The target was a lysozyme from Micrococcaceae, or possibly one domain of it.

Target sequence: MYYTPQIGLHYIGAGIREAWWNKGGQTGVAGYPVSDEGYWYAGGAVQTFQGGTFYFTPQYGTRLLQGAIRWEYETSGGYFYMGRPVTDEYAANASTRAQRFEDGIIYWSNGRTWTERY

Starting binder: DRRRILRRLRKAVKRFLRDFPEDYPALRRFLESQGLSEKEIERIMRKHFGQMGRDFFRAVRRFLEELAA

The two are predicted to dock like this:
């Protein structure tokens, strides 16, 4: 958890802890932390847990990336390929998960991911 | 469409060139204000901006793969 006049309050990981508790804490979808909270170069904070990675930005708050969508985001270049995460993962329909980023949407269904970029 | 891919690649390059120069001095000044040693400041800066470089390289590689397809 960091504060600085030059960076402002939006770099600080209090939002990660709150979002984690809102998702059930250690018994929730993310489980226990496996890294310390750290600075994320896209203007916020990042922290990895057993079940996913939280990304905080002042623009969009704290968003959890999990599973195949997280893997696709991170291996495709993350911020530089898709921008900042805008939503949490959501059900696009009964068989398809999705998550919106500044530059597009990453979908997952039946073990496959695909991306629709804006 | 090839033009869309090139536009997105240009955007990624602009993100890298704009964000790195602006964020690097600001983070460094913050860490200095906290009284951290030069060694600790350099370690933190290398970790975070090393991730930035790796992510940028991955994005460029992905866009180039799309252009070659």

Every structure and every effect on binding described here came from computation, not from experiment.

The first mutant of the starting template was R15Y+L27E+F63H. Arg15 had paired with the target's Glu102 and Asp103, hydrogen-bonded to its Tyr79 backbone and lain against Tyr79 and Phe80. Leu27 had touched target Tyr39, and Phe63 target Tyr81 and Arg117. The predicted result was severe impairment, with no reliable pose. Losing the salt bridges was one plausible cause.

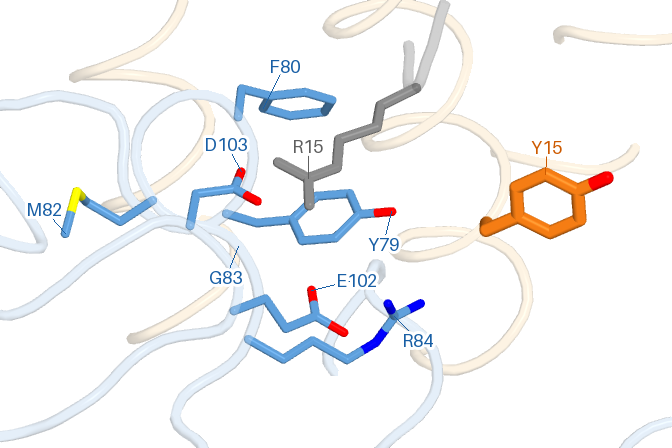
R15Y overlaid on the template's pose near target Tyr79, Glu102 and Asp103, with the old side chain gray, the new one orange and target residues blue. Throughout, dashed lines are the polar contacts of just the one model drawn; the discussion ignores those that don't recur across predictions.

In F16Y+F56W+E66K, both phenylalanines had rested on the target's Phe80, while Glu66 had hydrogen-bonded to its Tyr81 and paired with its Arg117. The binder was predicted to hold on far more loosely than the template and could not be placed with confidence. Larger rings may have crowded Phe80, or the lysine may have repelled Arg117.

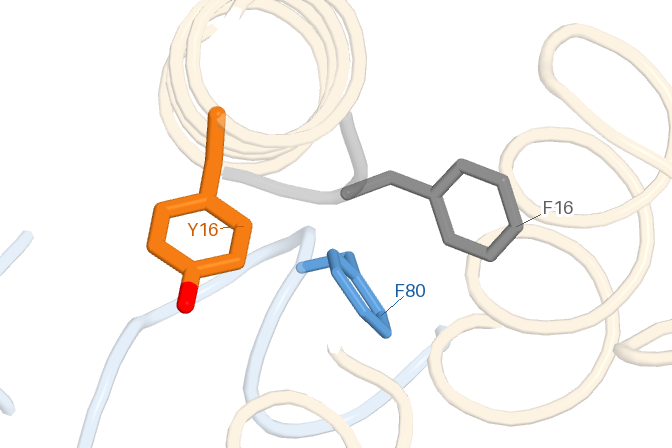
F16Y overlaid on the template's pose beside target Phe80.

K11R+D19R+H48E replaced a salt bridge to target Asp103, a hydrogen bond to target Tyr79 and a histidine lying along target Gly38 and Tyr39, respectively. The modelled complex appeared much less stable. With its geometry uncertain, no single substitution could be blamed.

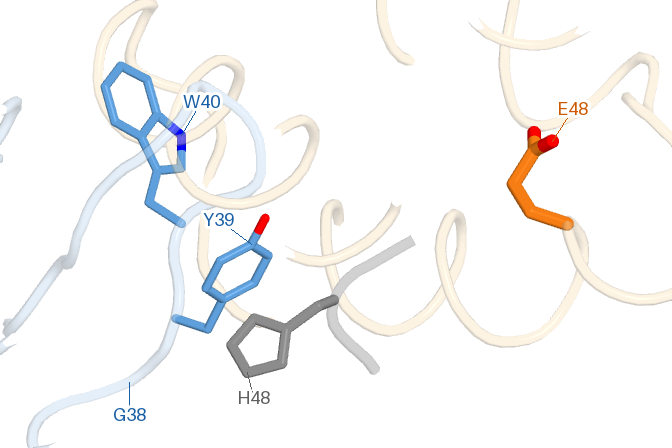
H48E overlaid on the template's pose near target Gly38, Tyr39 and Trp40.

R15H+F16Y+M52I changed the salt-bridging Arg15 and two neighbors of target Phe80, of which Met52 also touched target Tyr41. Binding was predicted to suffer greatly, and no dependable pose emerged. Histidine, short and mostly neutral, was probably a poor stand-in for arginine.

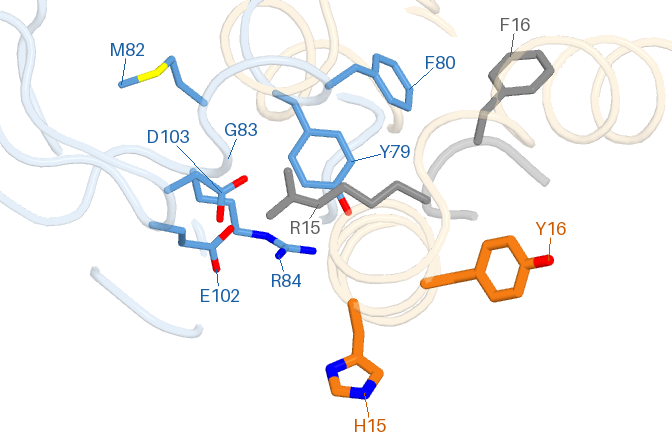
R15H and F16Y overlaid on the template's pose around target Tyr79, Phe80, Glu102 and Asp103.

Next came R8F+L27K+E66L. Arg8 had hydrogen-bonded to the backbone of target Arg117 and Tyr118, close to Arg117's positive charge. Leu27 had touched target Tyr39, and Glu66 had engaged target Tyr81 and Arg117. The predicted hold was tighter, and this mutant became the template. Phe8 lay against Arg117 and Tyr118, Lys27 had no lasting contact, and Leu66 only grazed its old partners. Relief of charge repulsion may have outweighed the lost salt bridge.

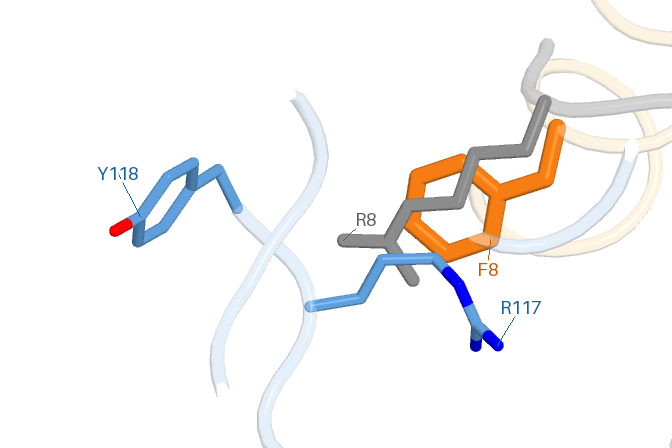
R8F beside target Arg117 and Tyr118.

F8L+A12L+Q34N altered the new Phe8, an alanine against target Phe80 and a glutamine without a regular partner. The computed complex looked far less stable and had no trustworthy pose. Leucine may have been too bulky at position 12, or an inadequate replacement for the ring at 8.

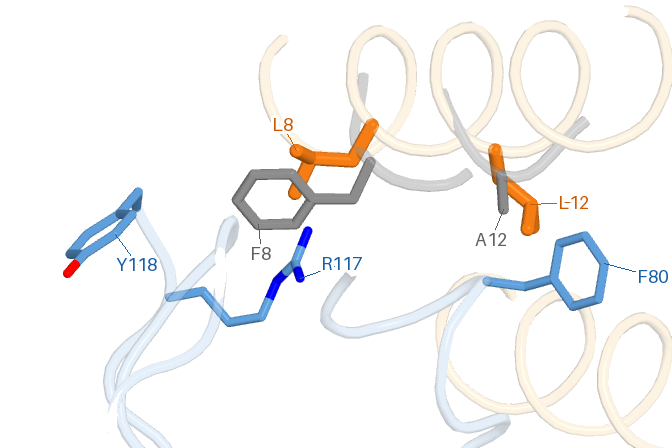
F8L and A12L near target Phe80, Arg117 and Tyr118.

In F30Y+M52F+F56L, Phe30 had brushed target Tyr39, Met52 had touched target Tyr41 and Phe80, and Phe56 had touched Phe80. The prediction was impaired binding. Tyr30 settled against Tyr39 and the other two kept their partners, but Arg15 lost its hydrogen bond to target Tyr79, and His48 a contact with Tyr41. Reshaping the central residues may have shifted their neighbors.

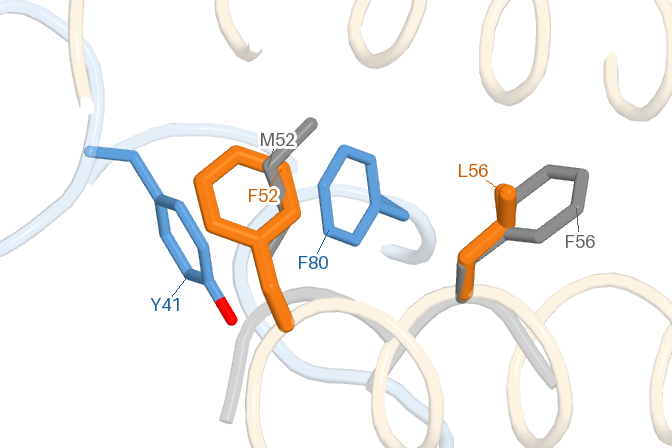
M52F and F56L against target Tyr41 and Phe80.

R4V+R58N+A59L removed Arg4's hydrogen bonds to the target's terminal backbone and changed Arg58, beside target Thr75. It also enlarged Ala59, which had sat against target Phe80 and Tyr81 with a backbone bond to Ser76. The expected hold was much looser, with no convincing pose. So close an approach probably left little room for leucine.

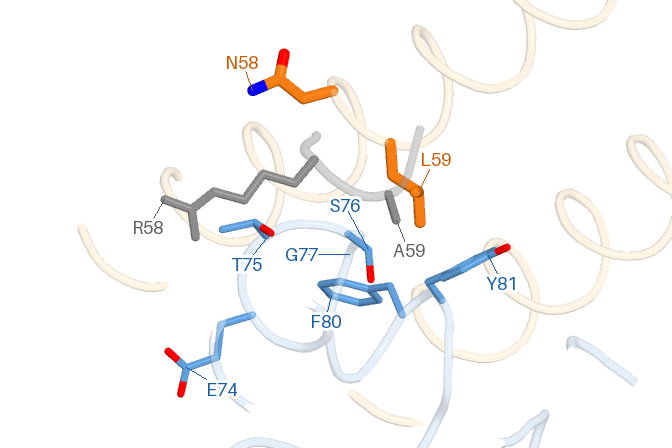
A59L and R58N near target Thr75, Ser76, Phe80 and Tyr81.

F8R+D55N+L66E restored two starting residues at the target's Arg117 end and changed Asp55, which had hydrogen-bonded to target Tyr41 and touched Gly77 and Phe80. The modelled complex appeared less stable. Glu66 regained its salt bridge and Arg8 formed one with target Asp103, but Arg8 again lay near Arg117, and Arg4 lost its backbone bonds. Asn55 kept the hydrogen bond while packing less extensively. Added salt bridges did not guarantee a better prediction.

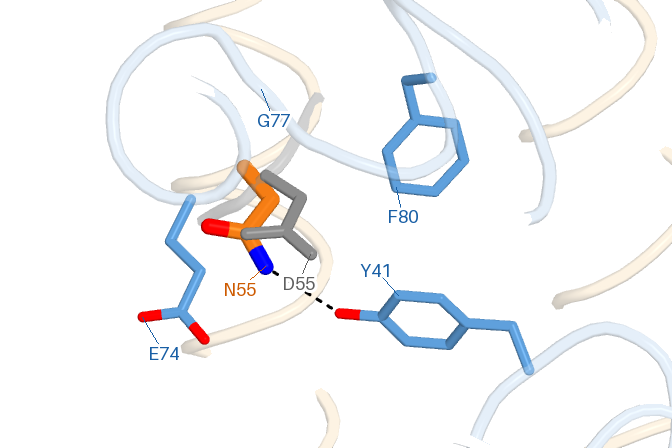
D55N among target Tyr41, Gly77 and Phe80.

R7G+L31F+A59Y changed an arginine grazing target Tyr118, a leucine with no regular contact and the closely packed Ala59. A large loss of binding was predicted, and the placement was unreliable. Crowding at 59 was again plausible, although glycine could also have weakened the first helix.

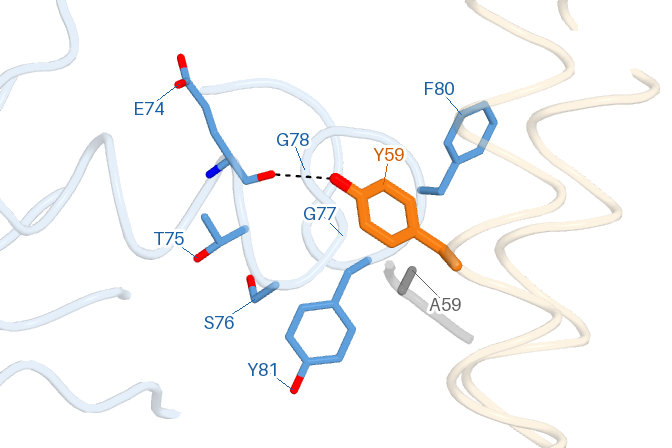
A59Y near target Ser76, Gly77, Phe80 and Tyr81.

R15Q+D55Y replaced the partner of target Glu102 and Asp103 and the aspartate bonded to target Tyr41. The binder was expected to hold far more weakly, and no clear pose was found. Glutamine could not form salt bridges, and tyrosine may not have fitted beside target Gly77.

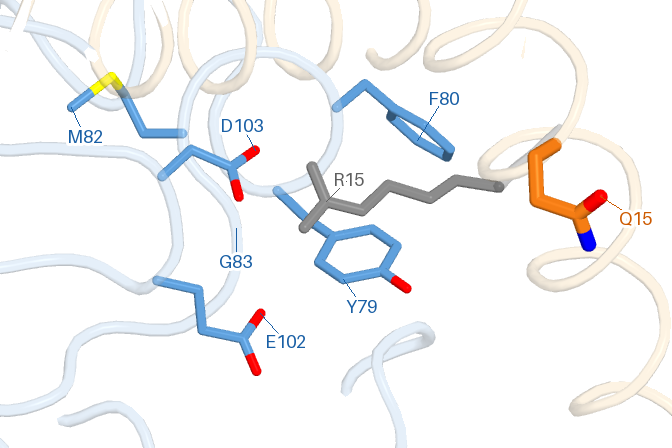
R15Q overlaid on the template's pose near target Tyr79, Glu102 and Asp103.

F16T+Q34K+F56V shrank two rings that had touched target Phe80 and changed the unengaged Gln34. The computed complex appeared about as stable as the template, which was retained. Thr16 and Val56 still reached Phe80, and Lys34 found no partner. Asp19 gained a salt bridge with target Arg84, while Arg4 and Ala12 lost contacts. Neither ring seemed indispensable.

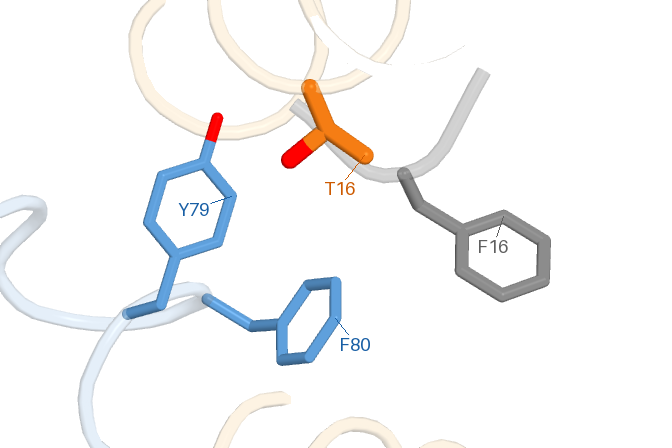
F16T near target Tyr79 and Phe80, with the old binder overlaid on the new pose.

In H48Y+F63M, His48 had touched target Tyr41, and Phe63 target Tyr81 and Arg117. No net effect on binding was predicted, so the template stayed. Tyr48 spread across target Tyr39, Trp40 and Tyr41 and hydrogen-bonded to the Tyr41 backbone, whereas Met63 kept only Tyr81. Gains and losses may have cancelled.

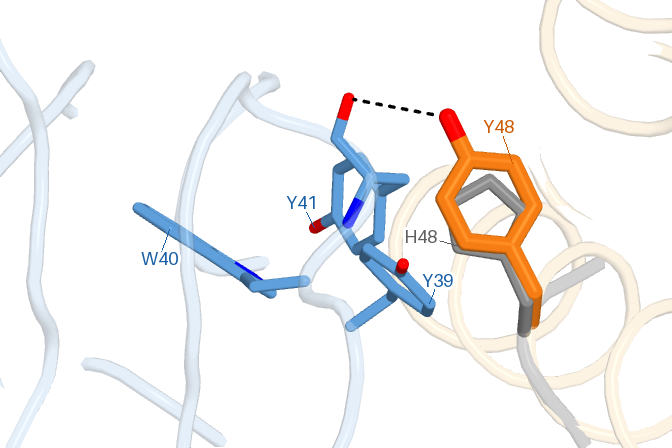
H48Y along target Tyr39, Trp40 and Tyr41.

D55T+F56G+F63M changed third-helix residues that had met target Tyr41, Phe80 and Tyr81. The predicted hold was far looser and the pose doubtful. Met63 had been tolerated in the previous mutant, so suspicion fell on the altered hydrogen bonder at 55 and the helix-weakening glycine at 56.

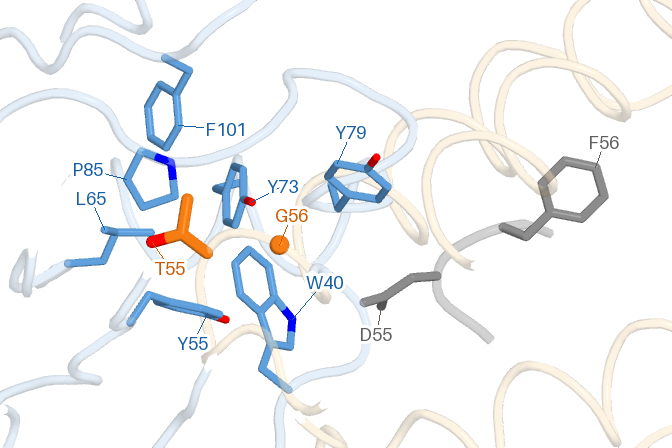
D55T and F56G overlaid on the template's pose, with target residues including Trp40, Tyr73 and Tyr79.

R18A+D55N+F56D removed a hydrogen bond to target Tyr79 and again changed the pair facing target Tyr41 and Phe80. The modelled complex looked much less stable, without a credible pose. Asn55 had allowed a pose earlier, so a charge against Phe80 or the loss of Arg18 probably contributed.

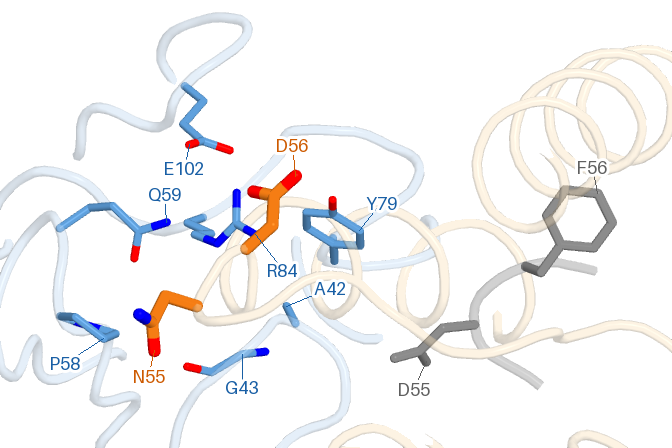
D55N and F56D overlaid on the template's pose, with target residues including Tyr79, Arg84 and Glu102.

In F16M+Q51N+L66F, Phe16 had touched target Phe80, Gln51 had touched target Tyr41, and Leu66 had skimmed target Tyr81 and Arg117. Enhanced binding was predicted, making this the template. Met16 kept Phe80, and Phe66 only brushed Tyr81. The backbones of Asn51 and Met52 hydrogen-bonded to Tyr41, and Phe8 reached Tyr81, although Arg4 and Ala12 lost contacts. Better seating around Tyr41 may have helped, but no substitution was isolated.

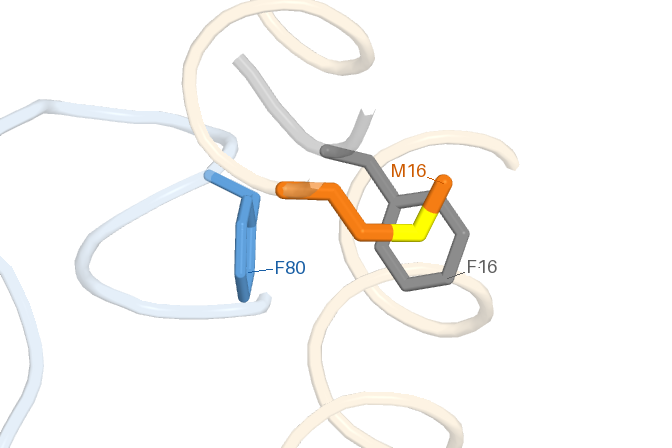
F16M beside target Phe80.

A26N+F66A changed an alanine with no steady partner and the ring brushing target Tyr81. The binder was predicted to hold on more tightly, and this mutant became the template. Asn26 remained unengaged, Ala66 still grazed Tyr81, and Met16 lost contact with target Phe80. These contacts did not explain the gain.

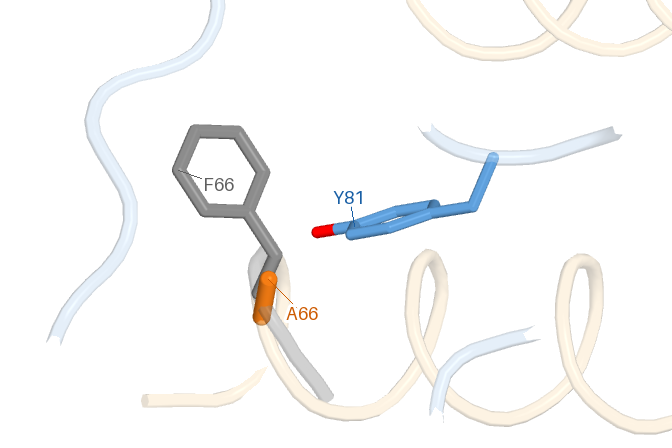
F66A beside target Tyr81.

That mutant was the best overall. It carried R8F+F16M+A26N+L27K+Q51N+E66A, had a confidently modelled interface and was predicted to bind far better than the starting design.

Final binder: DRRRILRFLRKAVKRMLRDFPEDYPNKRRFLESQGLSEKEIERIMRKHFGNMGRDFFRAVRRFLEALAA

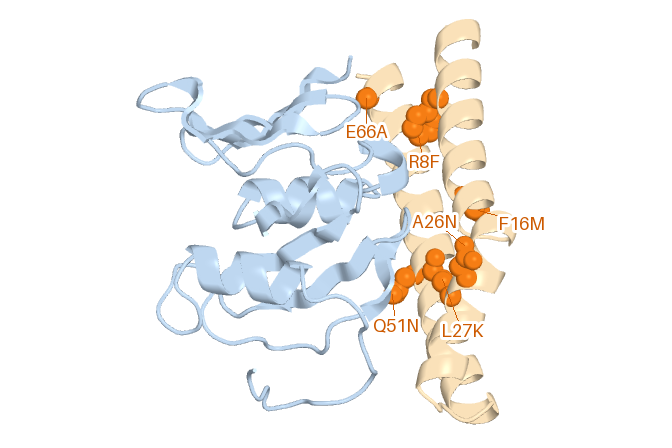
The final complex, with the target pale blue, the binder pale orange and side chains that differ from the start shown as orange spheres.

The predictions favored a binder that covered the target's aromatic Tyr39, Tyr41, Phe80 and Tyr81 and met the nearby acids with positive charges. Binder Met52, Phe56, Ala59, Phe63 and Phe8 supplied the central nonpolar surface, while Lys27, Leu31 and Met45 covered Tyr39. Binder Asp55 and the backbone at 51 and 52 hydrogen-bonded to Tyr41. Binder Arg15 paired with target Glu102 and Asp103, Lys11 with Asp103, and Arg62 with Glu72.

The favored choices were arginine at 15, aspartate at 55, methionine at 52 and a small residue at 59, since every mutant that changed them fared worse. Position 8 did best with phenylalanine, and 66 needed neither charge nor bulk. There was some latitude at 16, 48, 56 and 63. The predictions argued against a positive charge beside target Arg117, tyrosine at 16, and tryptophan, glycine or aspartate at 56. Because substitutions were always tested in combination, each of these preferences remained an inference.